Scientist: What does the target offer a binder? It is the DUF35 domain-containing protein from Candidatus Bathyarchaeota archaeon, and the starting binder is a 72-residue miniprotein.
Target sequence: MSEYLVSKFWEGVNNEELNGCECTSCGKLMLPARIICPSCGSRDLTDKGYKGTGTVKTKTKIHVPLPRFQSISPHGVGIIDLDEGVSISGLLLDDPEIGDRVKAVYLEDGEKKLLAFKPT
Starting binder sequence: SLFAFYYQAGALNLLLAQQGFEVFDIKVPESKKEMKKEEKKFKRKLKKLIKETDDDDIEGNAWQNLHMIDNQ

Folding the sequences together gives this model.
């Protein structure tokens, strides 16, 4: 059941969308979507799309070992506080600092996409 | 792919740090076999994190990472 909801999140990323849900009983926002609201226990959840704008909450640096990947330039992974009030992880482009404004971008990875963020 | 591996490893370490758990020393995989071996370690740690965390954002992100490993 939760595997189905997680699959729908990555399908959304492949379509350049950040899709989660909102509890209609208490207003709790979720990313990714859940079956049951963790705040109030309601199963009355509706789809919610997120804009992908936010601020860097935390980050770590990743050293890319192959020269051809350095030209594409993900330099780390971060957790982003989205403006709507949920957080999500993604690759970081151009090495933003904690507190910097960022926007979601979607990197090609074969026939799939990866979620990344770059400075605005 | 290598980008997916780094996403998985970096995201896991950030989630572990947020939970107060010890983080991995992320090593560059030298082969596809070694990459899959490391991904199995990530899966075990993600499952433990999902079971032990009280933080909804950590749990949700851990599920996303776990699914990414299973389907990549």

Colleague: The binder covers a largely greasy surface with charges around it. On the target, V6, F9 and W10 come from helices, I62, V77, I79, L91 and L114 from strands, and P32, P38, P65 and P74 from loops. The charged residues include K28, R34, D109 and K112. The binder lies on this with helix 1 and helix 3. In helix 1, its Y6 sits on the target's I62 and P65, Y7 on W10 and L91, and L14 on K59, T60, V77, G78 and I79. In helix 3, its D56 and E59 form salt bridges with the target's K28 and R34, while Q64, H67 and M68 lie near W10.

Scientist: How solid is that picture?

Colleague: It is all computed: the structures and every effect on binding come from prediction, and nothing here has been measured. Each step changes the template, meaning the best design so far, and a change is kept only if it comes out ahead.

Scientist: Start with helix 1. What does Y6R do?

Colleague: It falls far behind in the prediction, so the template stays as it is. Y6 rests on the target's I62 and P65, whereas R6 has no placement the model can trust. A likely reason is that a charged arginine suits this nonpolar spot poorly, where an aromatic ring fits well.

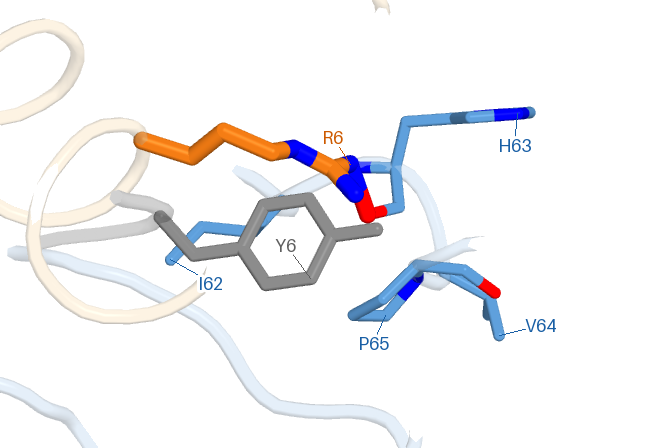
Close-up of Y6R, with the old side chain gray, the new one orange, and the target's I62, H63, V64 and P65 blue. The close-ups each come from a single predicted structure, whose polar contacts are dashed; the description keeps to bonds found in a majority of the models.

Scientist: Next is A17K, further along the same helix.

Colleague: Predicted binding is improved, and K17 joins the template. The contacts don't explain why. Neither A17 nor K17 holds a lasting contact with the target, and the only shift is that the binder's Y7 now touches L115 instead of S89.

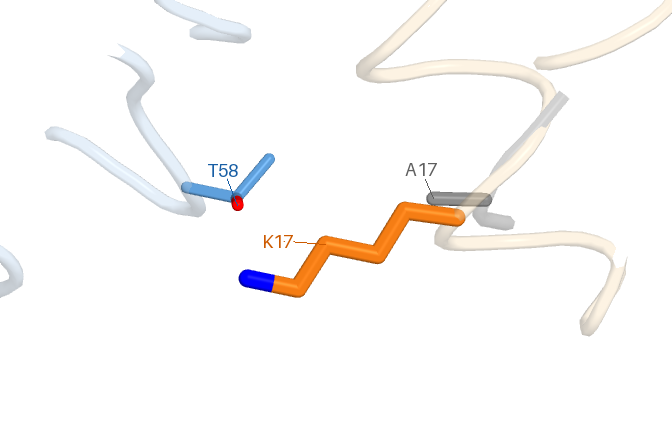
Close-up of A17K, with the target's T58 drawn.

Scientist: Now two substitutions together in helix 3, Q64L/M68S.

Colleague: This pair comes out far ahead, and both changes are carried forward. Q64 touches the target's F9, W10, P32 and I88. L64 keeps all of these but I88, and its backbone still hydrogen-bonds to W10. Position 68 touches W10 before and after. Nearby, the side chain of the binder's N61 gains hydrogen bonds to the backbone of S87 and S89. Leucine probably suits the greasy surroundings of F9 and W10 better than polar glutamine does, but the two changes came as a pair, so neither can claim the gain.

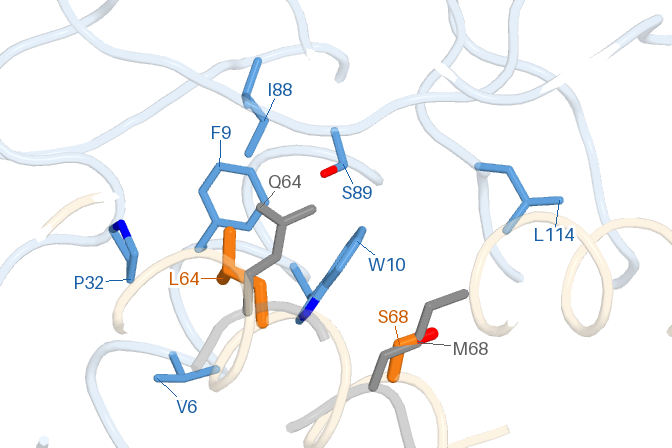
Close-up of Q64L/M68S, with the target's V6, F9, W10, P32, I88, S89 and L114 drawn.

Scientist: Staying in helix 3, what about D57G/L64A/H67V?

Colleague: It lands far behind, and the template is unchanged. A64 keeps F9 and the backbone hydrogen bond to W10 but no longer packs against W10 or P32. V67 holds V6 and W10 but gives up E3 and S7, and G57 loses a faint touch on S87. The smaller side chains probably cover the target's greasy surface less well, though the three effects can't be separated.

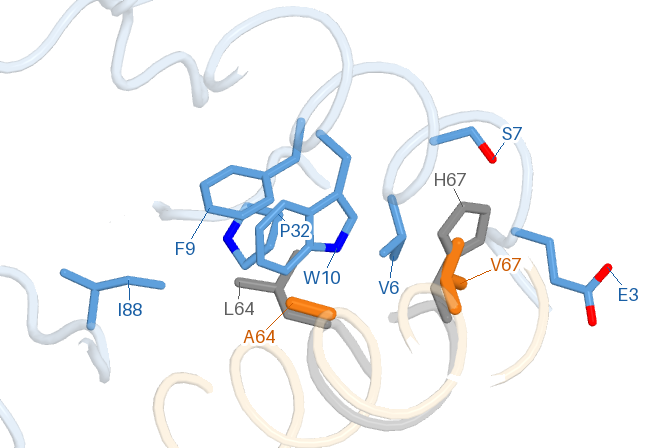
Close-up of L64A/H67V, two of this step's substitutions, with the target's E3, V6, S7, F9, W10, P32 and I88 drawn.

Scientist: Then H67 alone, as H67E?

Colleague: Predicted binding is unchanged, so H67 stays. H67 touches the target's E3, V6, S7 and W10. E67 still touches V6, S7 and W10, but its negative charge now sits close to that of E3. One might expect the repulsion to cost something, yet no cost shows in the prediction.

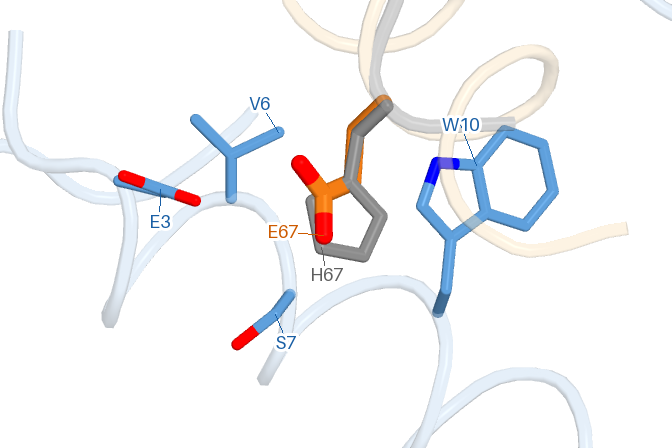
Close-up of H67E, with the target's E3, V6, S7 and W10 drawn.

Scientist: The same position again, with a partner in helix 1: F3K/H67Y.

Colleague: The prediction puts it level with the template, which therefore stays. Y67 touches the same target residues as H67: E3, V6, S7 and W10. At the other end, F3 lies on V64 and P74, while K3 moves over to L114. Position 67 again looks tolerant, perhaps because its neighborhood is part polar and part greasy.

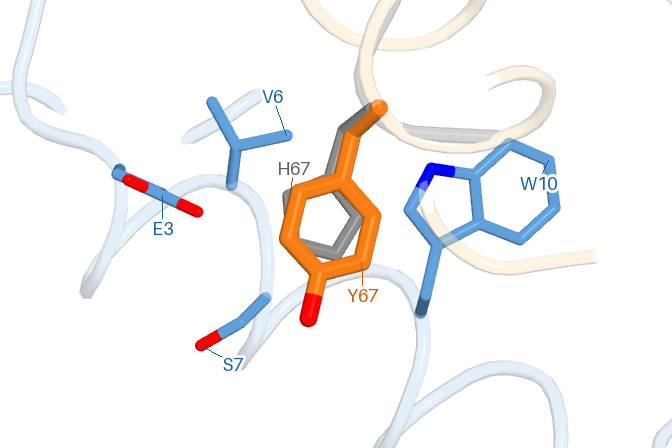
Close-up of H67Y, one of this step's two substitutions, with the target's E3, V6, S7 and W10 drawn.

Scientist: What of L14D/N71Y, one change in each contacting helix?

Colleague: It drops far behind and is not kept. L14 nestles among the target's T58, K59, T60, V77, G78 and I79. D14 finds hydrogen bonds to T60 and to the backbone of G78, but loses its contact with V77. In helix 3, N71's backbone hydrogen bond to K112 disappears, and Y71 lies on S7 and W10 instead. A negative charge is probably a poor match for the nonpolar part of the L14 site, though N71Y may share the blame.

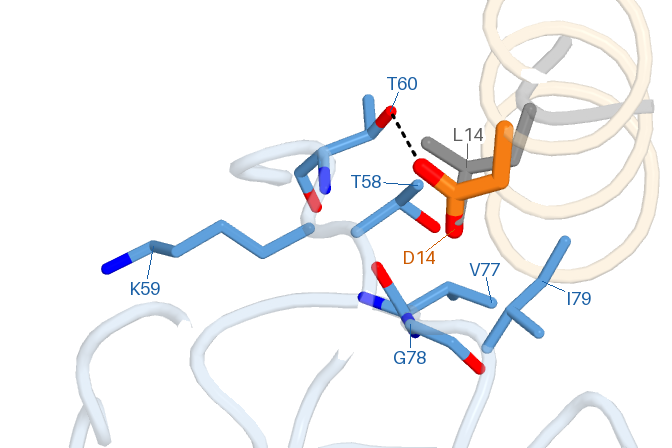
Close-up of L14D, one of this step's two substitutions, with the target's T58, K59, T60, V77, G78 and I79 drawn.

Scientist: And a positive charge there, in L14R/L64W/Q72E?

Colleague: Again far behind, and again the template holds. None of the three new residues has a placement the model can trust, so there are no new contacts to interpret. What is at risk is clear: L14's greasy site, and L64's packing on F9, W10 and P32. Q72 only grazes K112. The bulk of tryptophan or the charge of arginine could be to blame, but the step can't say which.

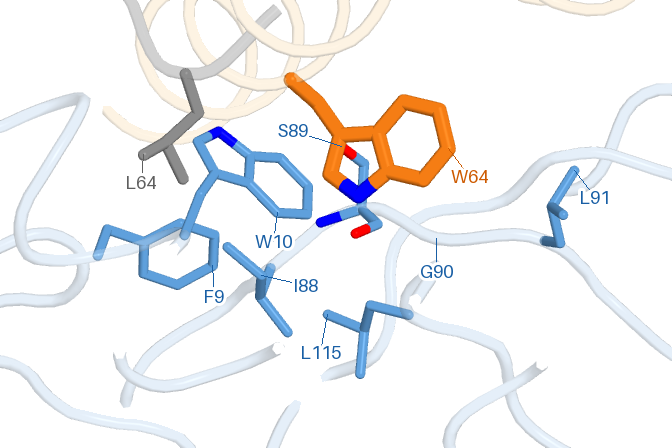
Close-up of L64W, one of this step's three substitutions, with the target's F9, W10, I88, S89, G90, L91 and L115 drawn.

Scientist: Helix 1 now takes three at once: F3L/A4R/Q18A.

Colleague: This one comes out ahead, and all three enter the template. L3 keeps P74 and swaps V64 for L114. R4 forms a salt bridge with the target's D109 and lies along L114, where A4 hardly reached either. A18 gives up only a faint touch on K57 and I79. Pairing opposite charges at D109 is a plausible source of the gain, but the three changes are not separated.

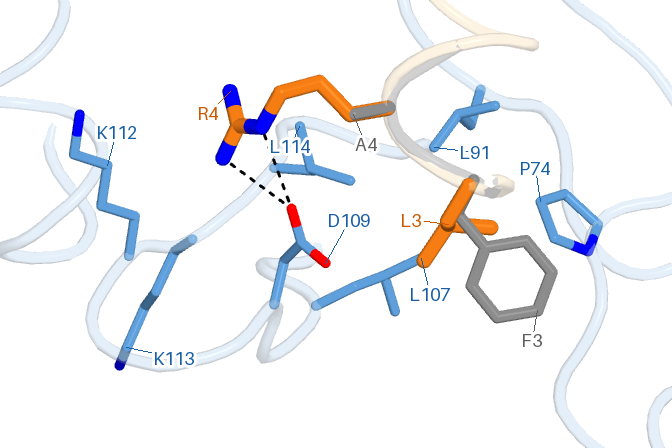
Close-up of F3L/A4R, two of this step's substitutions, with the target's P74, L91, L107, D109, K112, K113 and L114 drawn.

Scientist: L15 seems to sit at the edge of the contact. What does L15K do?

Colleague: Predicted binding is reduced, so L15 remains. L15 only brushes I79 and S89. K15 gains a hydrogen bond to S89, yet the binder's N61 loses its own to that residue, and L2 lets go of P65. A charge next to nonpolar I79 may cost more than the new hydrogen bond returns.

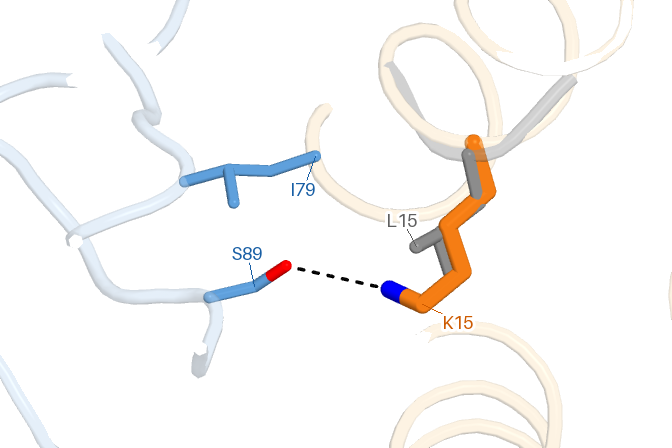
Close-up of L15K, with the target's I79 and S89 drawn.

Scientist: Two more in helix 1: Y7W/A11G.

Colleague: The pair comes out behind, and the template stays. W7 still covers W10 and L91, trading S89 for G90. G11 keeps a slight touch on V77 but none on S89. Elsewhere, Y6 loses P65, and D57 and N61 each lose a hydrogen bond. Glycine tends to loosen a helix, which could contribute, but this step alone can't tell the two changes apart.

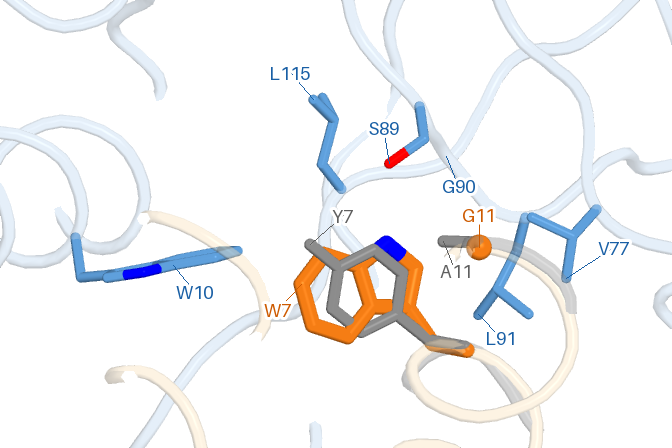
Close-up of Y7W/A11G, with the target's W10, V77, S89, G90, L91 and L115 drawn.

Scientist: What about L3V/E59Q/L64Q, which spans both helices?

Colleague: That is behind too, and nothing is carried forward. V3 keeps L114 but loses P74. Q59 replaces the salt bridge to the target's R34 with a hydrogen bond. Q64 still touches F9 and P32, but its side chain no longer packs on W10. Weaker greasy contact is a reasonable suspect, shared among the three changes.

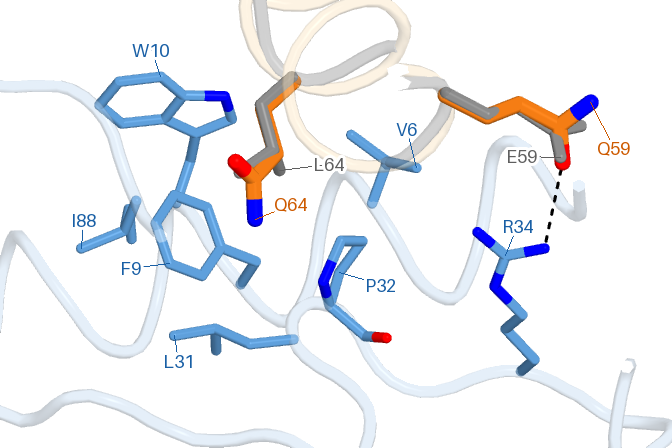
Close-up of L64Q/E59Q, two of this step's substitutions, with the target's V6, F9, W10, L31, P32, R34 and I88 drawn.

Scientist: Larger side chains next: L3F/L15F.

Colleague: Predicted binding is reduced, and both leucines stay. F3 leaves L114 for Q70 and S73 while keeping P74. F15 makes firmer contact with I79 and S89 than L15 does, so the contacts don't fully explain the drop. The rings may simply be too bulky here, and either could be responsible.

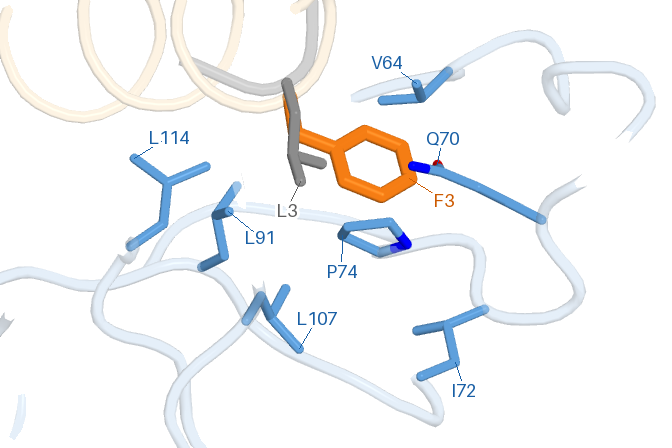
Close-up of L3F, one of this step's two substitutions, with the target's V64, Q70, I72, P74, L91, L107 and L114 drawn.

Scientist: And L2N, at the very start of helix 1?

Colleague: No change in the prediction, so the template keeps L2. L2 lies on P65, while N2 has no lasting contact. Y6 also loses its hydrogen bond to the backbone of H63. The contact between L2 and P65 therefore seems to add little.

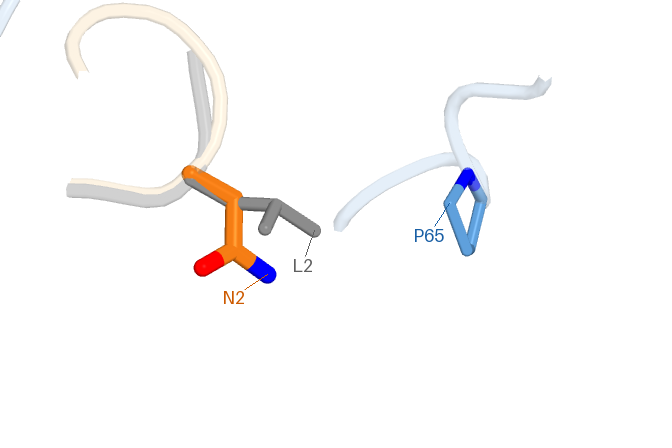
Close-up of L2N, with the target's P65 drawn.

Scientist: Back to L14, this time with a smaller greasy residue, in L14V/I26W/E59N.

Colleague: It ranks level with the template, which is retained. V14 keeps K59, T60, V77, G78 and I79, and loses only T58. W26, in a loop, settles on I62, which I26 merely grazes. N59 has a hydrogen bond to R34 in place of the salt bridge. Valine is still nonpolar, which may be why the site accepts it, though gains and losses could be canceling out.

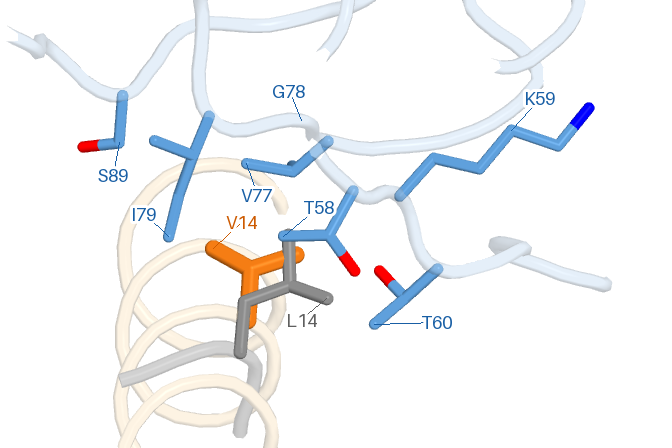
Close-up of L14V, one of this step's three substitutions, with the target's T58, K59, T60, V77, G78, I79 and S89 drawn.

Scientist: Does D56T, in helix 3, matter?

Colleague: Predicted binding is unchanged, and D56 stays. T56 loses the salt bridge to the target's K28, but still packs against K28 and P38 and keeps its backbone hydrogen bond to R34. Those remaining contacts may be enough.

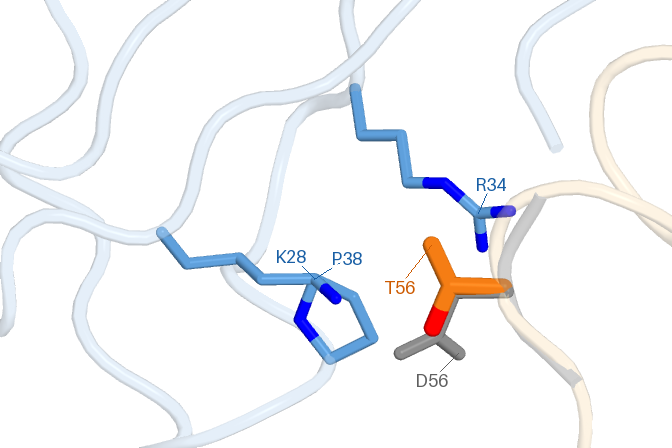
Close-up of D56T, with the target's K28, R34 and P38 drawn.

Scientist: And Y7W without A11G?

Colleague: On its own it is neither ahead nor behind, so Y7 stays. W7 holds W10 and L91, adds G90, and hydrogen-bonds to S89, while N61 loses its hydrogen bond to S89. Both side chains are large and aromatic, which probably explains the tie. It also suggests that the earlier drop depends on A11G, alone or in combination with Y7W.

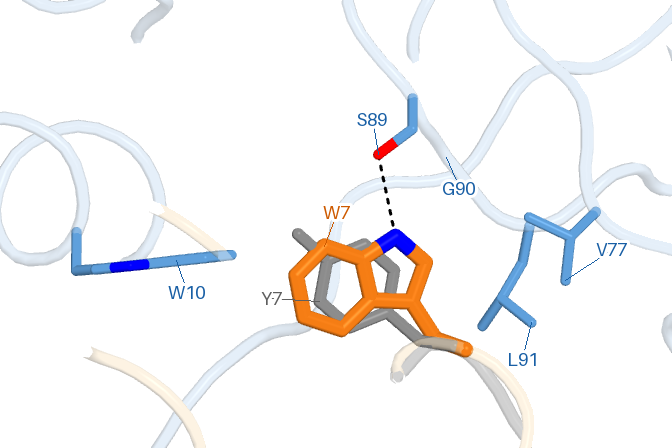
Close-up of Y7W, with the target's W10, V77, S89, G90 and L91 drawn.

Scientist: Which design is the overall best?

Colleague: The template that carries F3L, A4R, A17K, Q18A, Q64L and M68S. It is predicted to be far ahead of the start.
Final binder sequence: SLLRFYYQAGALNLLLKAQGFEVFDIKVPESKKEMKKEEKKFKRKLKKLIKETDDDDIEGNAWLNLHSIDNQ

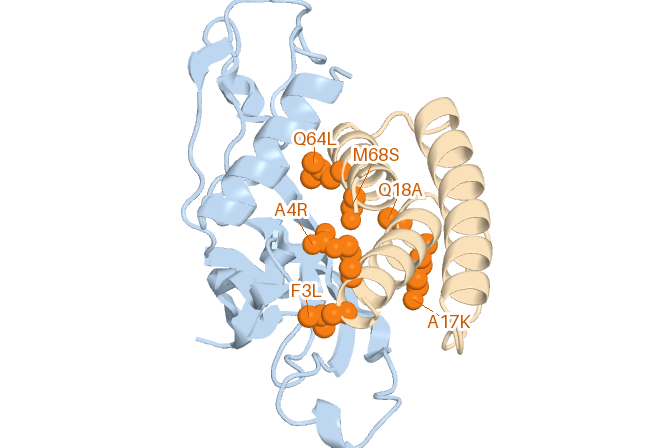
The whole final complex, with the target pale blue, the binder pale orange, and the side chains that differ from the start shown as orange spheres.

Scientist: So what does this target want from a binder?

Colleague: The predictions favor a greasy core on both helices. Position 6 wants an aromatic ring against I62 and P65, and arginine there is strongly disfavored. Position 7 takes tyrosine or tryptophan over W10 and L91. Position 14 wants a nonpolar side chain: leucine is kept and valine is tolerated, while the steps with aspartate or arginine fall far behind, though always with other changes alongside. Leucine is also the safest choice at 15, since lysine alone does worse and phenylalanine does worse as part of a pair.

In helix 3, leucine at 64 is the best-supported choice beside F9, W10 and P32. Steps that bring in alanine, tryptophan or glutamine there all lose ground, but never as single changes. At position 3, leucine is favored, less firmly, and arginine at 4 makes sense opposite D109, though it was never tested alone.

Other positions are forgiving. Position 67 accepts glutamate, and D56 can lose its salt bridge to K28 at no predicted cost, as L2 can its contact with P65. What to avoid is charge placed against the greasy patches, and glycine at 11 is a likely risk. A new hydrogen bond is no guarantee either: L15K and L14D/N71Y both gain some and still come out behind.